The target was an ASCH domain-containing protein from the FCB group of bacteria, possibly a single domain of a longer chain, and the binder was a helical minibinder of 93 residues. Every structure and every effect on binding described here came from computation, and none was measured.

Target sequence: MGKKLTLPLKGKWFDMIKSGIKKEEYREINPYWVIRLFPKSERFYIKECCLDGLSKLSTADARLVLQVNIEGFINNSIVDTFDEIVFTKGYPRKNDQSRRLIFQNPRIRIGYGREEWGAEKNRKQFIITWDNED

Starting binder sequence: GYREEFREAIRAFNRAYRRALRRVSARLLEKVRAVGEFFQEVADEVEAYFASPAFQGLSPGEREAEEKRVVGMFEVFAERQIKALRFLVRMSQ

Backbone model:
């Protein structure tokens, strides 16, 4: 079994992914998500190589440097990725498969998303994509 | 000054880059080169900013403050890229 990323979604976004309309998911570029969007085994390395030292900078400058650092790691395939992504509709009980969508090979890039799919206007974010069954 | 700190950060990265090129396995060489290309792109952007009309139009005090800010950010960036290079070397061993 591979490494799995589970992300709860609001019903609107969940339903749009389920229908095949929405093909990307978005997260803010910040220390919280930088740690969580990569497997647990990468956390020490990400903290040492992307997060450490940022407290020397203002909040705005720290975010820019963090974005540049993690983008370099992603683009160079330095960090491992998850094998599977699971979207949930809210926070369902463990056995409720009707509120789960499972996809293979999630990929992460940094860029501008689509506002109609929930992306922030004029701000780079983590963009998560995955293999479709087709 | 802050410009010398900027140049020193570049030299420190270049030393780590040359070391990484000598020590990594063939399978990781492309990744080391990609880190080097990315580092150069960021360094070039900083140089271009310092040559820009927007920067040159600042007062002397404003230029000094802006140099401190931008070079400080670049130094943190460079330190992280050096650690990334060292990580790639460790993966080869």
């Amino acid at each position: 079994m591979g490494k799995k990323l589970t992300l709860p979604l609001k019903g609107k976004w969940f339903d749009m992914i389920k229908s095949g309309i929405k093909k990307e998911e978005y997260r803010e570029i910040n220390p919280y998500w930088v740690i969580r969007l990569f497997p647990k085994s990468e956390r020490f390395y990400i903290k040492e190589c992307c997060l450490d030292g940022l407290s020397k900078l203002s909040t705005a400058d720290a975010r820019l440097v963090l974005q540049v650092n993690i983008e370099g790691f992603i683009n160079n395939s330095i960090v491992d990725t998850f094998d599977e992504i699971v979207f949930t509709k809210g926070y369902p009980r463990k056995n409720d498969q009707s509120r789960r969508l499972i996809f293979q090979n999630p990929r992460i890039r940094i860029g501008y998303g689509r506002e109609e799919w929930g992306a922030e206007k004029n701000r780079k974010q983590f963009i998560i994509t995955w293999d479709n069954e087709d | 000054g802050y410009r010398e700190e900027f140049r020193e950060a570049i030299r420190a990265f270049n030393r780590a880059y040359r070391r990484a090129l000598r020590r990594v396995s063939a399978r990781l060489l492309e990744k080391v080169r990609a880190v080097g290309e990315f580092f150069q792109e960021v360094a070039d952007e900083v140089e271009a900013y310092f040559a820009s009309p927007a920067f040159q139009g600042l007062s002397p005090g404003e230029r000094e403050a802006e140099e401190k800010r931008v070079v400080g950010m670049f130094e943190v960036f460079a330190e992280r890229q050096i650690k990334a290079l060292r990580f790639l070397v460790r993966m080869s061993q």

The site on the target was largely helical. One stretch presented the acidic Glu42 and Glu48 along with Tyr45, Cys49 and Cys50, and led through Asp52 and Gly53 toward Lys56 and Leu57. Another ran from Asp61 through Leu64, Val65, Val68, Asn69, Gly72 and Phe73 to Asn76, followed by a loop carrying Ser77 and Ile78. The starting binder could not be placed on the target with confidence.

## Variant 1: position 35

With p.Val35Leu, in its second helix, the binder was predicted to bind much more tightly than the starting design. A credible complex emerged, with Leu35 resting against the target's Ile78. Leucine reaches farther than valine and is generally more comfortable in a helix, so either the hydrophobic contact or a steadier helix may have helped. This became the best design so far.

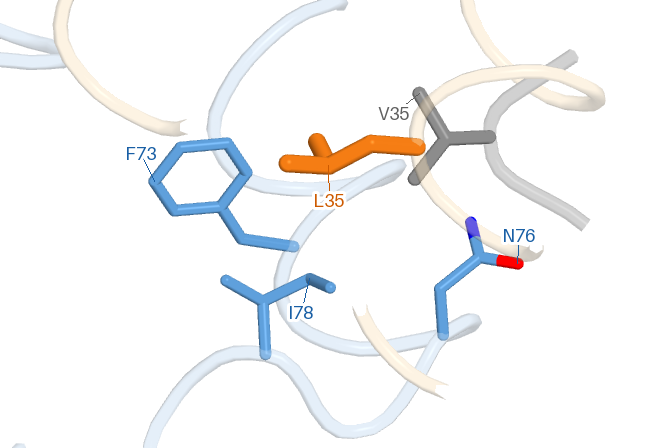
The p.Val35Leu change near target Phe73, Asn76 and Ile78, with the old side chain in gray, the new one in orange and target residues in blue. The close-ups each come from a single predicted structure, whose polar contacts are dashed; a bond that most other predictions lack is treated as absent in the text.

## Variant 2: positions 38 and 87

The pair p.Phe38Lys and p.Phe87Met was predicted to bind much more weakly than the best design so far. In the second helix, Phe38 had covered the target's Val68 and Gly72, whereas lysine touched only Gly72. In the fourth, Met87 kept the contact with target Tyr45 and added Phe44. Binder Arg80 gained target Asn69, and binder Lys31 left Ile78. Glycine leaves an open patch on a helix that suits a flat ring, so losing Phe38 was a plausible cause, although the two changes were not separated.

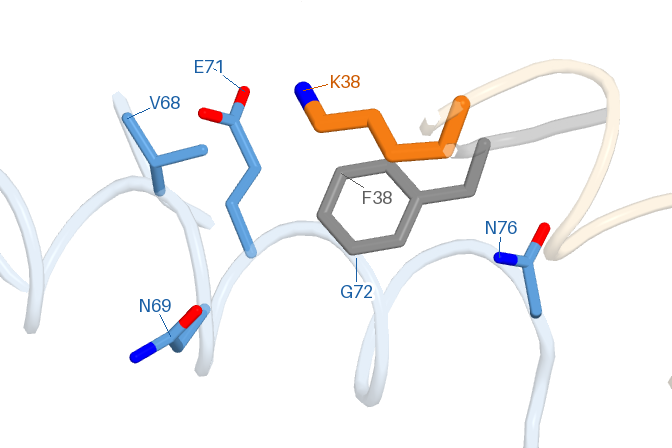
The p.Phe38Lys change, with target Val68, Asn69, Glu71, Gly72 and Asn76.

## Variant 3: position 84

Predicted binding became far weaker with p.Ala84Pro. Ala84, in the fourth helix, had nestled against the target's Tyr45, Cys49 and Phe73, and proline lost Phe73. The second helix also shifted its contacts: binder Leu35 and Phe38 picked up Phe73, but Phe38 left Val68 and Ala34 left Asn76. Proline cannot donate the backbone hydrogen bond a helix needs, and it probably distorted a closely fitted part of the binder.

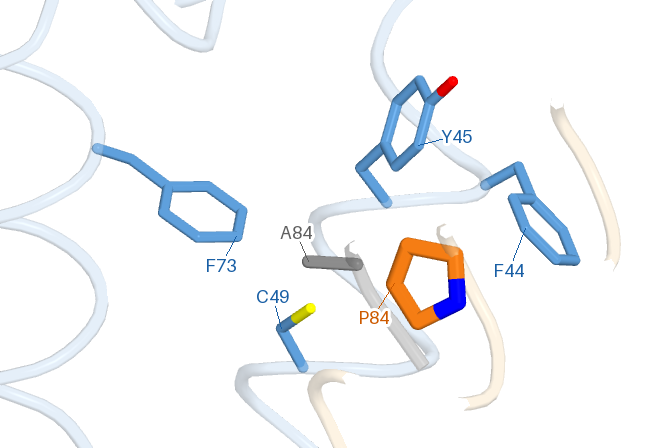
The p.Ala84Pro change, with target Phe44, Tyr45, Cys49 and Phe73.

## Variant 4: position 69

The variant carrying p.Arg69Asn was predicted to bind much more weakly. From the fourth helix, Arg69 had lain against the target's Asp61 and formed a salt bridge with it. The shorter, neutral asparagine only grazed that residue, and the contacts of binder Met73 with Leu57 and binder Lys31 with Ile78 also disappeared. The charge pair seemed to secure this end of the interface.

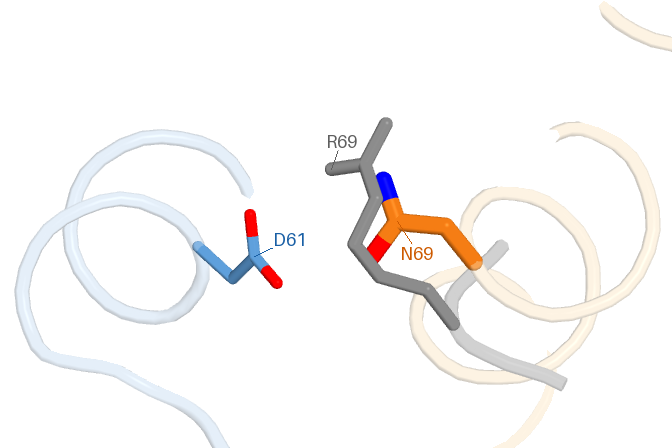
The p.Arg69Asn change beside target Asp61.

## Variant 5: positions 35 and 72

Together, p.Leu35Ser and p.Gly72Asp gave weaker predicted binding. Ser35 traded leucine's contact with target Ile78 for a hydrogen bond to Asn76, while binder residue 72 hardly reached target Leu57 as either glycine or aspartate. Binder Val76 and Arg80 gained contacts, but Lys31 lost Ile78 and Gln81 lost its hydrogen bond to target Asn69. Uncovering Ile78 may have cost more than the new polar contact returned, though a penalty from the aspartate could not be excluded.

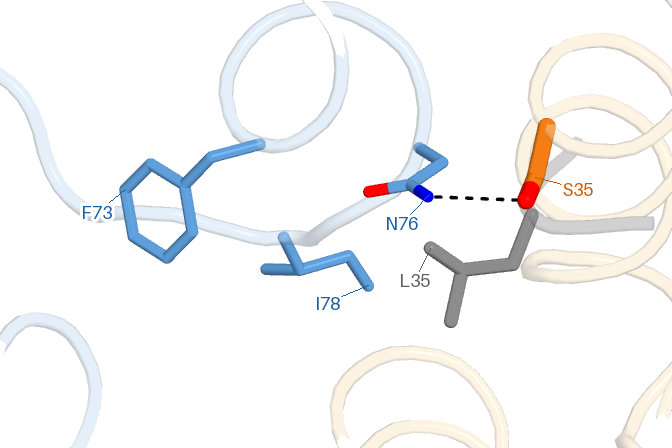
The p.Leu35Ser change, with target Phe73, Asn76 and Ile78.

## Variant 6: position 84

Introducing p.Ala84Met made the predicted binding much weaker. Methionine touched the target's Phe73 and Ile78 but gave up Tyr45 and Cys49, against which alanine had fitted. Binder Arg80 gained Asn69 but lost its hydrogen bond to the backbone of target Asp52, and Lys31 again left Ile78. Methionine suits helices well, so the likely problem was size. Taken with the proline result, this suggested a snug space that needed a small residue on an undistorted helix.

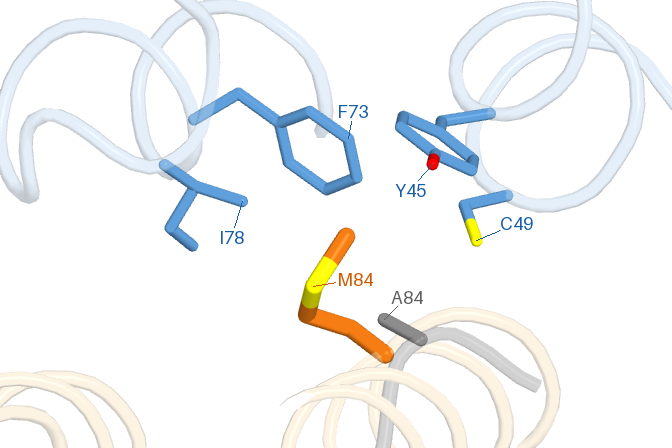
The p.Ala84Met change, with target Tyr45, Cys49, Phe73 and Ile78.

## Variant 7: positions 38 and 80

A binder with p.Phe38Pro and p.Arg80Lys was predicted to bind far more weakly. Lys80 reproduced what arginine had done, hydrogen bonding to the backbone of target Glu48 and Asp52 and lying against Cys49 and Asp52. Pro38, by contrast, abandoned the target's Val68 and Gly72 and merely brushed Asn76, and binder Lys31 lost Ile78. Suspicion therefore fell on position 38, where a ring was removed and a helix breaker inserted, but the lysine was not tested alone.

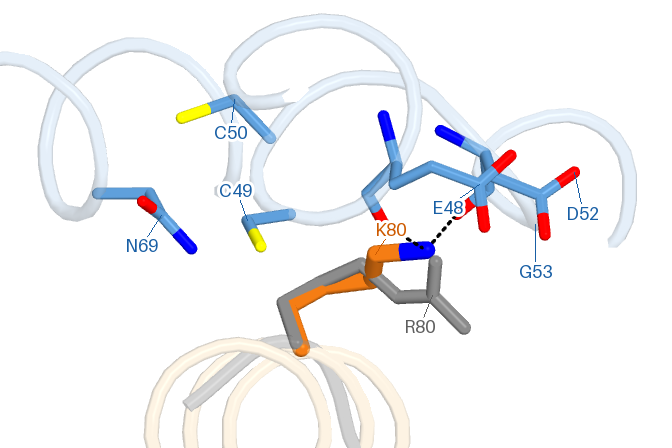
The p.Arg80Lys change, with target Glu48, Cys49, Cys50, Asp52, Gly53 and Asn69.

## Variant 8: positions 69 and 73

Weaker binding was predicted for p.Arg69Pro combined with p.Met73Leu. Proline made no lasting contact with the target, so the salt bridge to Asp61 was gone. Met73 had spanned target Leu57, Asp61 and Val65, whereas the branched leucine kept only Asp61. Farther away, binder Lys31 gained a salt bridge to Glu42, while Phe38 lost Val68 and Arg80 lost its hold on Glu48 and Cys49. Either change could have hurt, and the contacts did not explain why the drop was smaller than with asparagine alone at position 69.

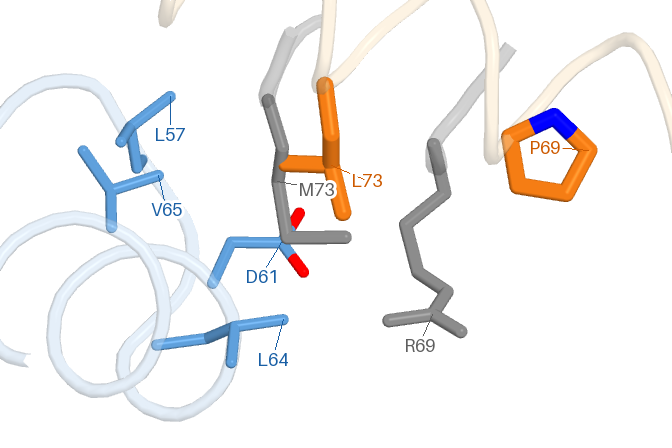
The p.Met73Leu and p.Arg69Pro changes, with target Leu57, Asp61, Leu64 and Val65.

## Variant 9: positions 31 and 87

The combination of p.Lys31Arg and p.Phe87Arg was predicted to bind more tightly. In the second helix, Arg31 kept lysine's contact with target Ile78, added Ser77 and hydrogen bonded to the Ser77 backbone. Phe87 had touched only Tyr45, but Arg87 lay against the target's Tyr45 and Phe73, formed a salt bridge with Glu42 and hydrogen bonded to the backbone of Ile78. Binder Leu28 came onto Ile78 as Leu35 moved to Asn76, and Lys83 lost a salt bridge to Glu48.

Arginine can lie along aromatic rings while its tip donates hydrogen bonds, which seemed well suited to a surface mixing rings, an acid and exposed loop backbone. The credit belonged to the pair, and both changes were carried forward in the best design so far.

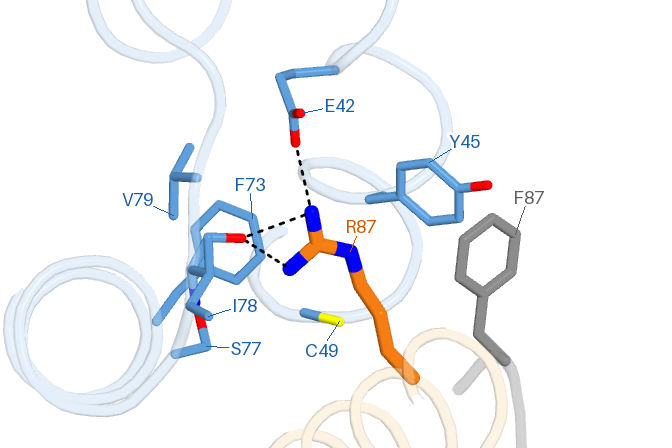
The p.Phe87Arg change, with target Glu42, Tyr45, Cys49, Phe73, Ser77, Ile78 and Val79.

## Variant 10: positions 27 and 31

With p.Arg27Glu and p.Arg31Glu, predicted binding was far weaker than for the best design so far. No reliable placement remained, so the new contacts could not be read. Arg27 had only skimmed target Ile78, whereas Arg31 had engaged both Ser77 and Ile78. Glutamate cannot donate a hydrogen bond to a backbone carbonyl, and the double charge reversal may also have been unwelcome near an acidic site.

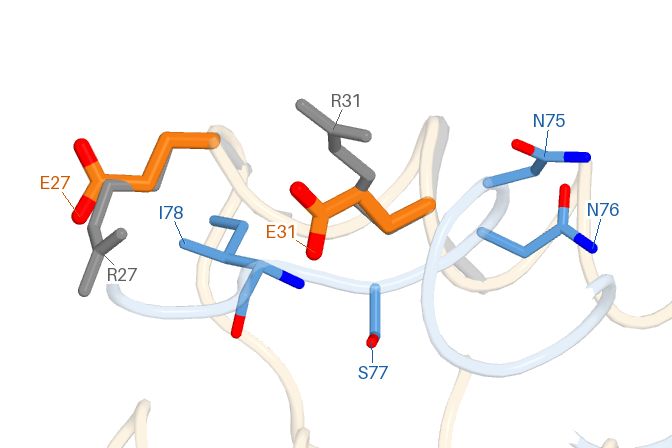
The p.Arg31Glu and p.Arg27Glu changes laid onto the earlier design's pose, with target Asn75, Asn76, Ser77 and Ile78.

## Variant 11: position 34

The single change p.Ala34Arg was predicted to weaken binding. Ala34, in the second helix, had sat against the target's Asn76, while arginine reached Ser77 and hydrogen bonded to the backbone of both. However, binder Leu28 lost Ile78, Val76 lost Gly53 and Arg80 lost Cys50. Accommodating the long side chain may have shifted the binder enough to outweigh the new hydrogen bonds.

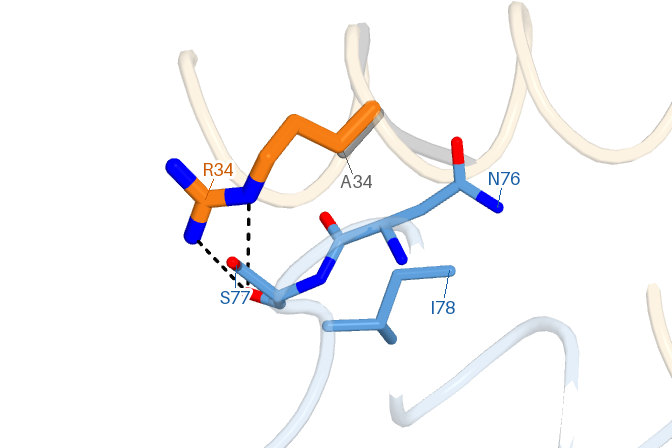
The p.Ala34Arg change, with the old binder laid onto the new pose and target Asn76, Ser77 and Ile78 drawn.

## Variant 12: positions 34 and 35

Tighter binding was predicted for p.Ala34Asp together with p.Leu35Val. Asp34 stayed against target Asn76, Val35 largely withdrew from it, and binder Arg31 lost its hydrogen bond to the Ser77 backbone. These contacts did not account for the gain, although aspartate might have paired favorably with nearby binder arginines. Position 35 was back to its starting valine, so leucine, helpful earlier, was dispensable in this setting. Both changes were kept in the best design so far.

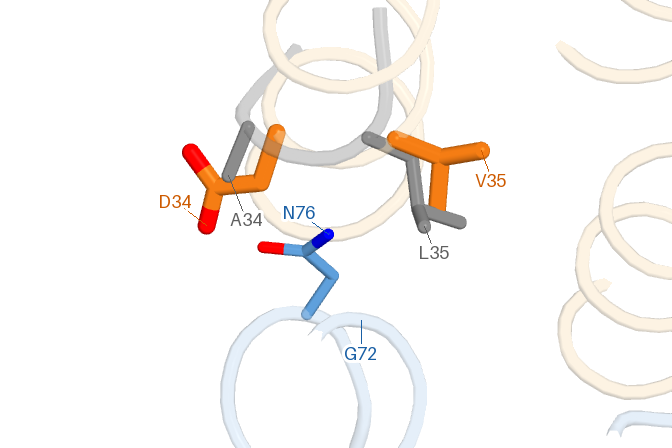
The p.Ala34Asp and p.Leu35Val changes, with target Gly72 and Asn76.

## Variant 13: positions 31 and 81

Making p.Arg31Lys and p.Gln81Lys gave a binder predicted to bind much more weakly, and its position on the target became uncertain. Arg31 had been lying against target Asn76 and Ser77, while Gln81, in the fourth helix, had scarcely met Asn69. Lysine preserved the charge at position 31, so arginine's broad, flat tip may have mattered. A new positive charge at position 81 could equally have been responsible.

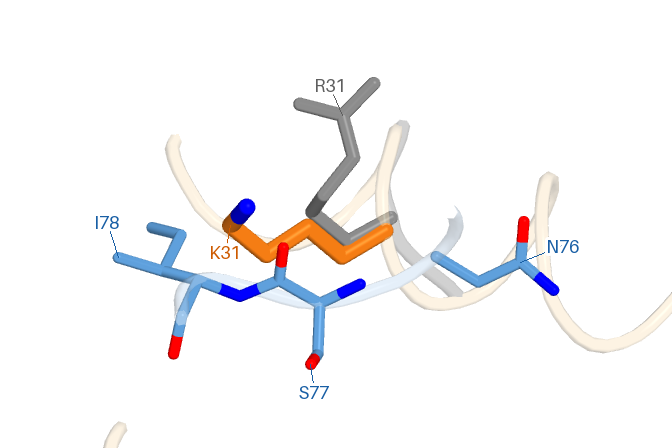
The p.Arg31Lys change laid onto the earlier design's pose, with target Asn76, Ser77 and Ile78.

## Variant 14: position 79

After p.Glu79Asp, the binder was predicted to bind about as tightly as before. Glu79, in the fourth helix, had made only glancing contact with target Lys56, and the shorter aspartate made none consistently. That marginal contact apparently contributed little, and glutamate was retained.

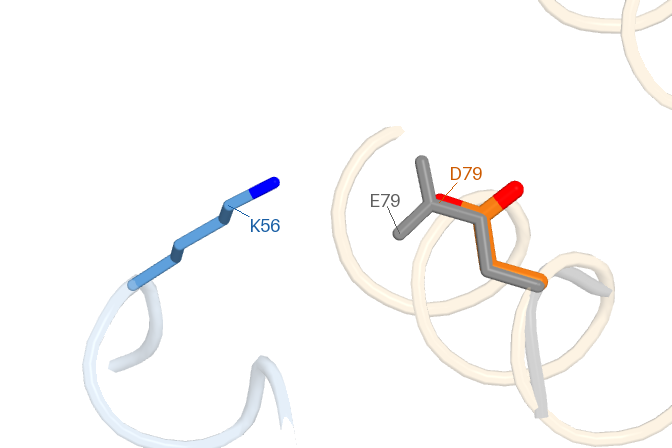
The p.Glu79Asp change near target Lys56.

## Variant 15: positions 31 and 87

Restoring the starting residues through p.Arg31Lys and p.Arg87Phe led to far weaker predicted binding. The binder could no longer be positioned with confidence. Phenylalanine could supply neither Arg87's salt bridge to target Glu42 nor its hydrogen bonds to Ser77 and the Ile78 backbone, and Arg31 was no longer there to cover Asn76 and Ser77. This supported the importance of the arginine pair without ranking its members.

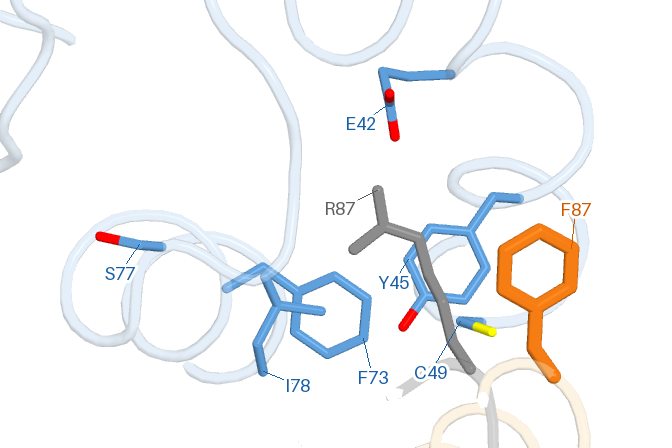
The p.Arg87Phe change, with target Glu42, Tyr45, Cys49, Phe73, Ser77 and Ile78.

## Variant 16: positions 34 and 35

Predicted binding was essentially unchanged by p.Asp34Thr with p.Val35His. Thr34 hydrogen bonded to target Asn76, and His35 leaned on the same residue. Binder Arg31 and Gln81 regained hydrogen bonds to the Ser77 backbone and Asn69, respectively, and Ala84 touched Cys49. The added contacts brought no clear benefit, perhaps because polar groups must shed water to form them, and neither change was kept.

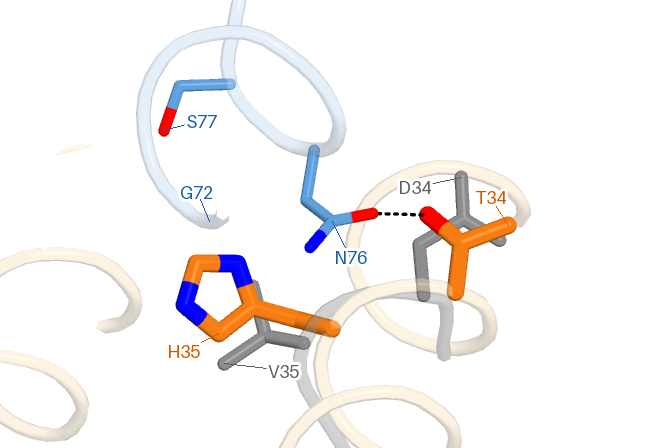
The p.Val35His and p.Asp34Thr changes, with target Gly72, Asn76 and Ser77.

## The resulting design

The best design overall was variant 12, which differed from the start by p.Lys31Arg, p.Ala34Asp and p.Phe87Arg. It had a confidently modelled interface and was predicted to bind far more tightly than the starting binder.

Final binder sequence: GYREEFREAIRAFNRAYRRALRRVSARLLERVRDVGEFFQEVADEVEAYFASPAFQGLSPGEREAEEKRVVGMFEVFAERQIKALRRLVRMSQ

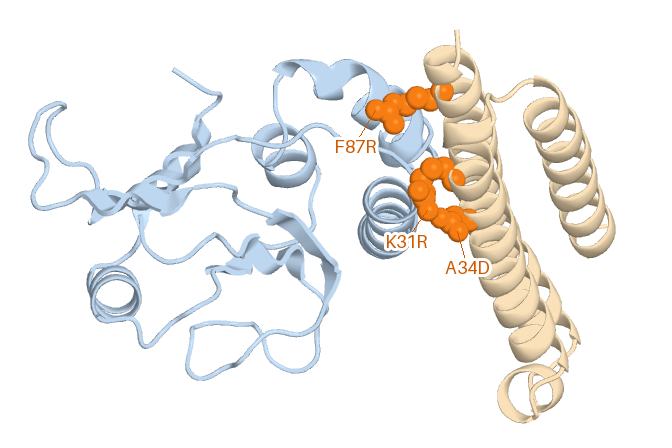
The whole final complex, with the target in pale blue, the binder in pale orange and the side chains that differ from the start as orange spheres.

## What this target wants from a binder

The predictions favored a nonpolar center bordered by long, positively charged side chains. In the center, binder Phe38 covered target Val68 and Gly72, and Met73, Val76 and Phe77 met the patch formed by Leu57, Leu64, Val65 and Val68. Binder Leu28 and Met91 covered target Ile78, although these two, like Val76 and Phe77, were never varied.

Around the edge, the predictions favored arginine at binder position 69 for target Asp61, and the arginine pair at 31 and 87 for the Asn76 to Ile78 segment, Glu42 and the neighboring aromatic rings. Binder Arg80 engaged target Asp52 and nearby backbone, and Arg90 paired with Glu48. Position 84 did best as alanine and position 34 with a short side chain, while the preference at 35 depended on its surroundings and 79 tolerated either acid.

The predictions argued against proline in the contacting helices, bulk at 84, arginine at 34 and removal of the charge at 69. Variants that lost the ring at 38 or the arginine at 31 also fared poorly, though always alongside another change. Extra hydrogen bonds did not by themselves bring tighter predicted binding, particularly when existing packing was lost.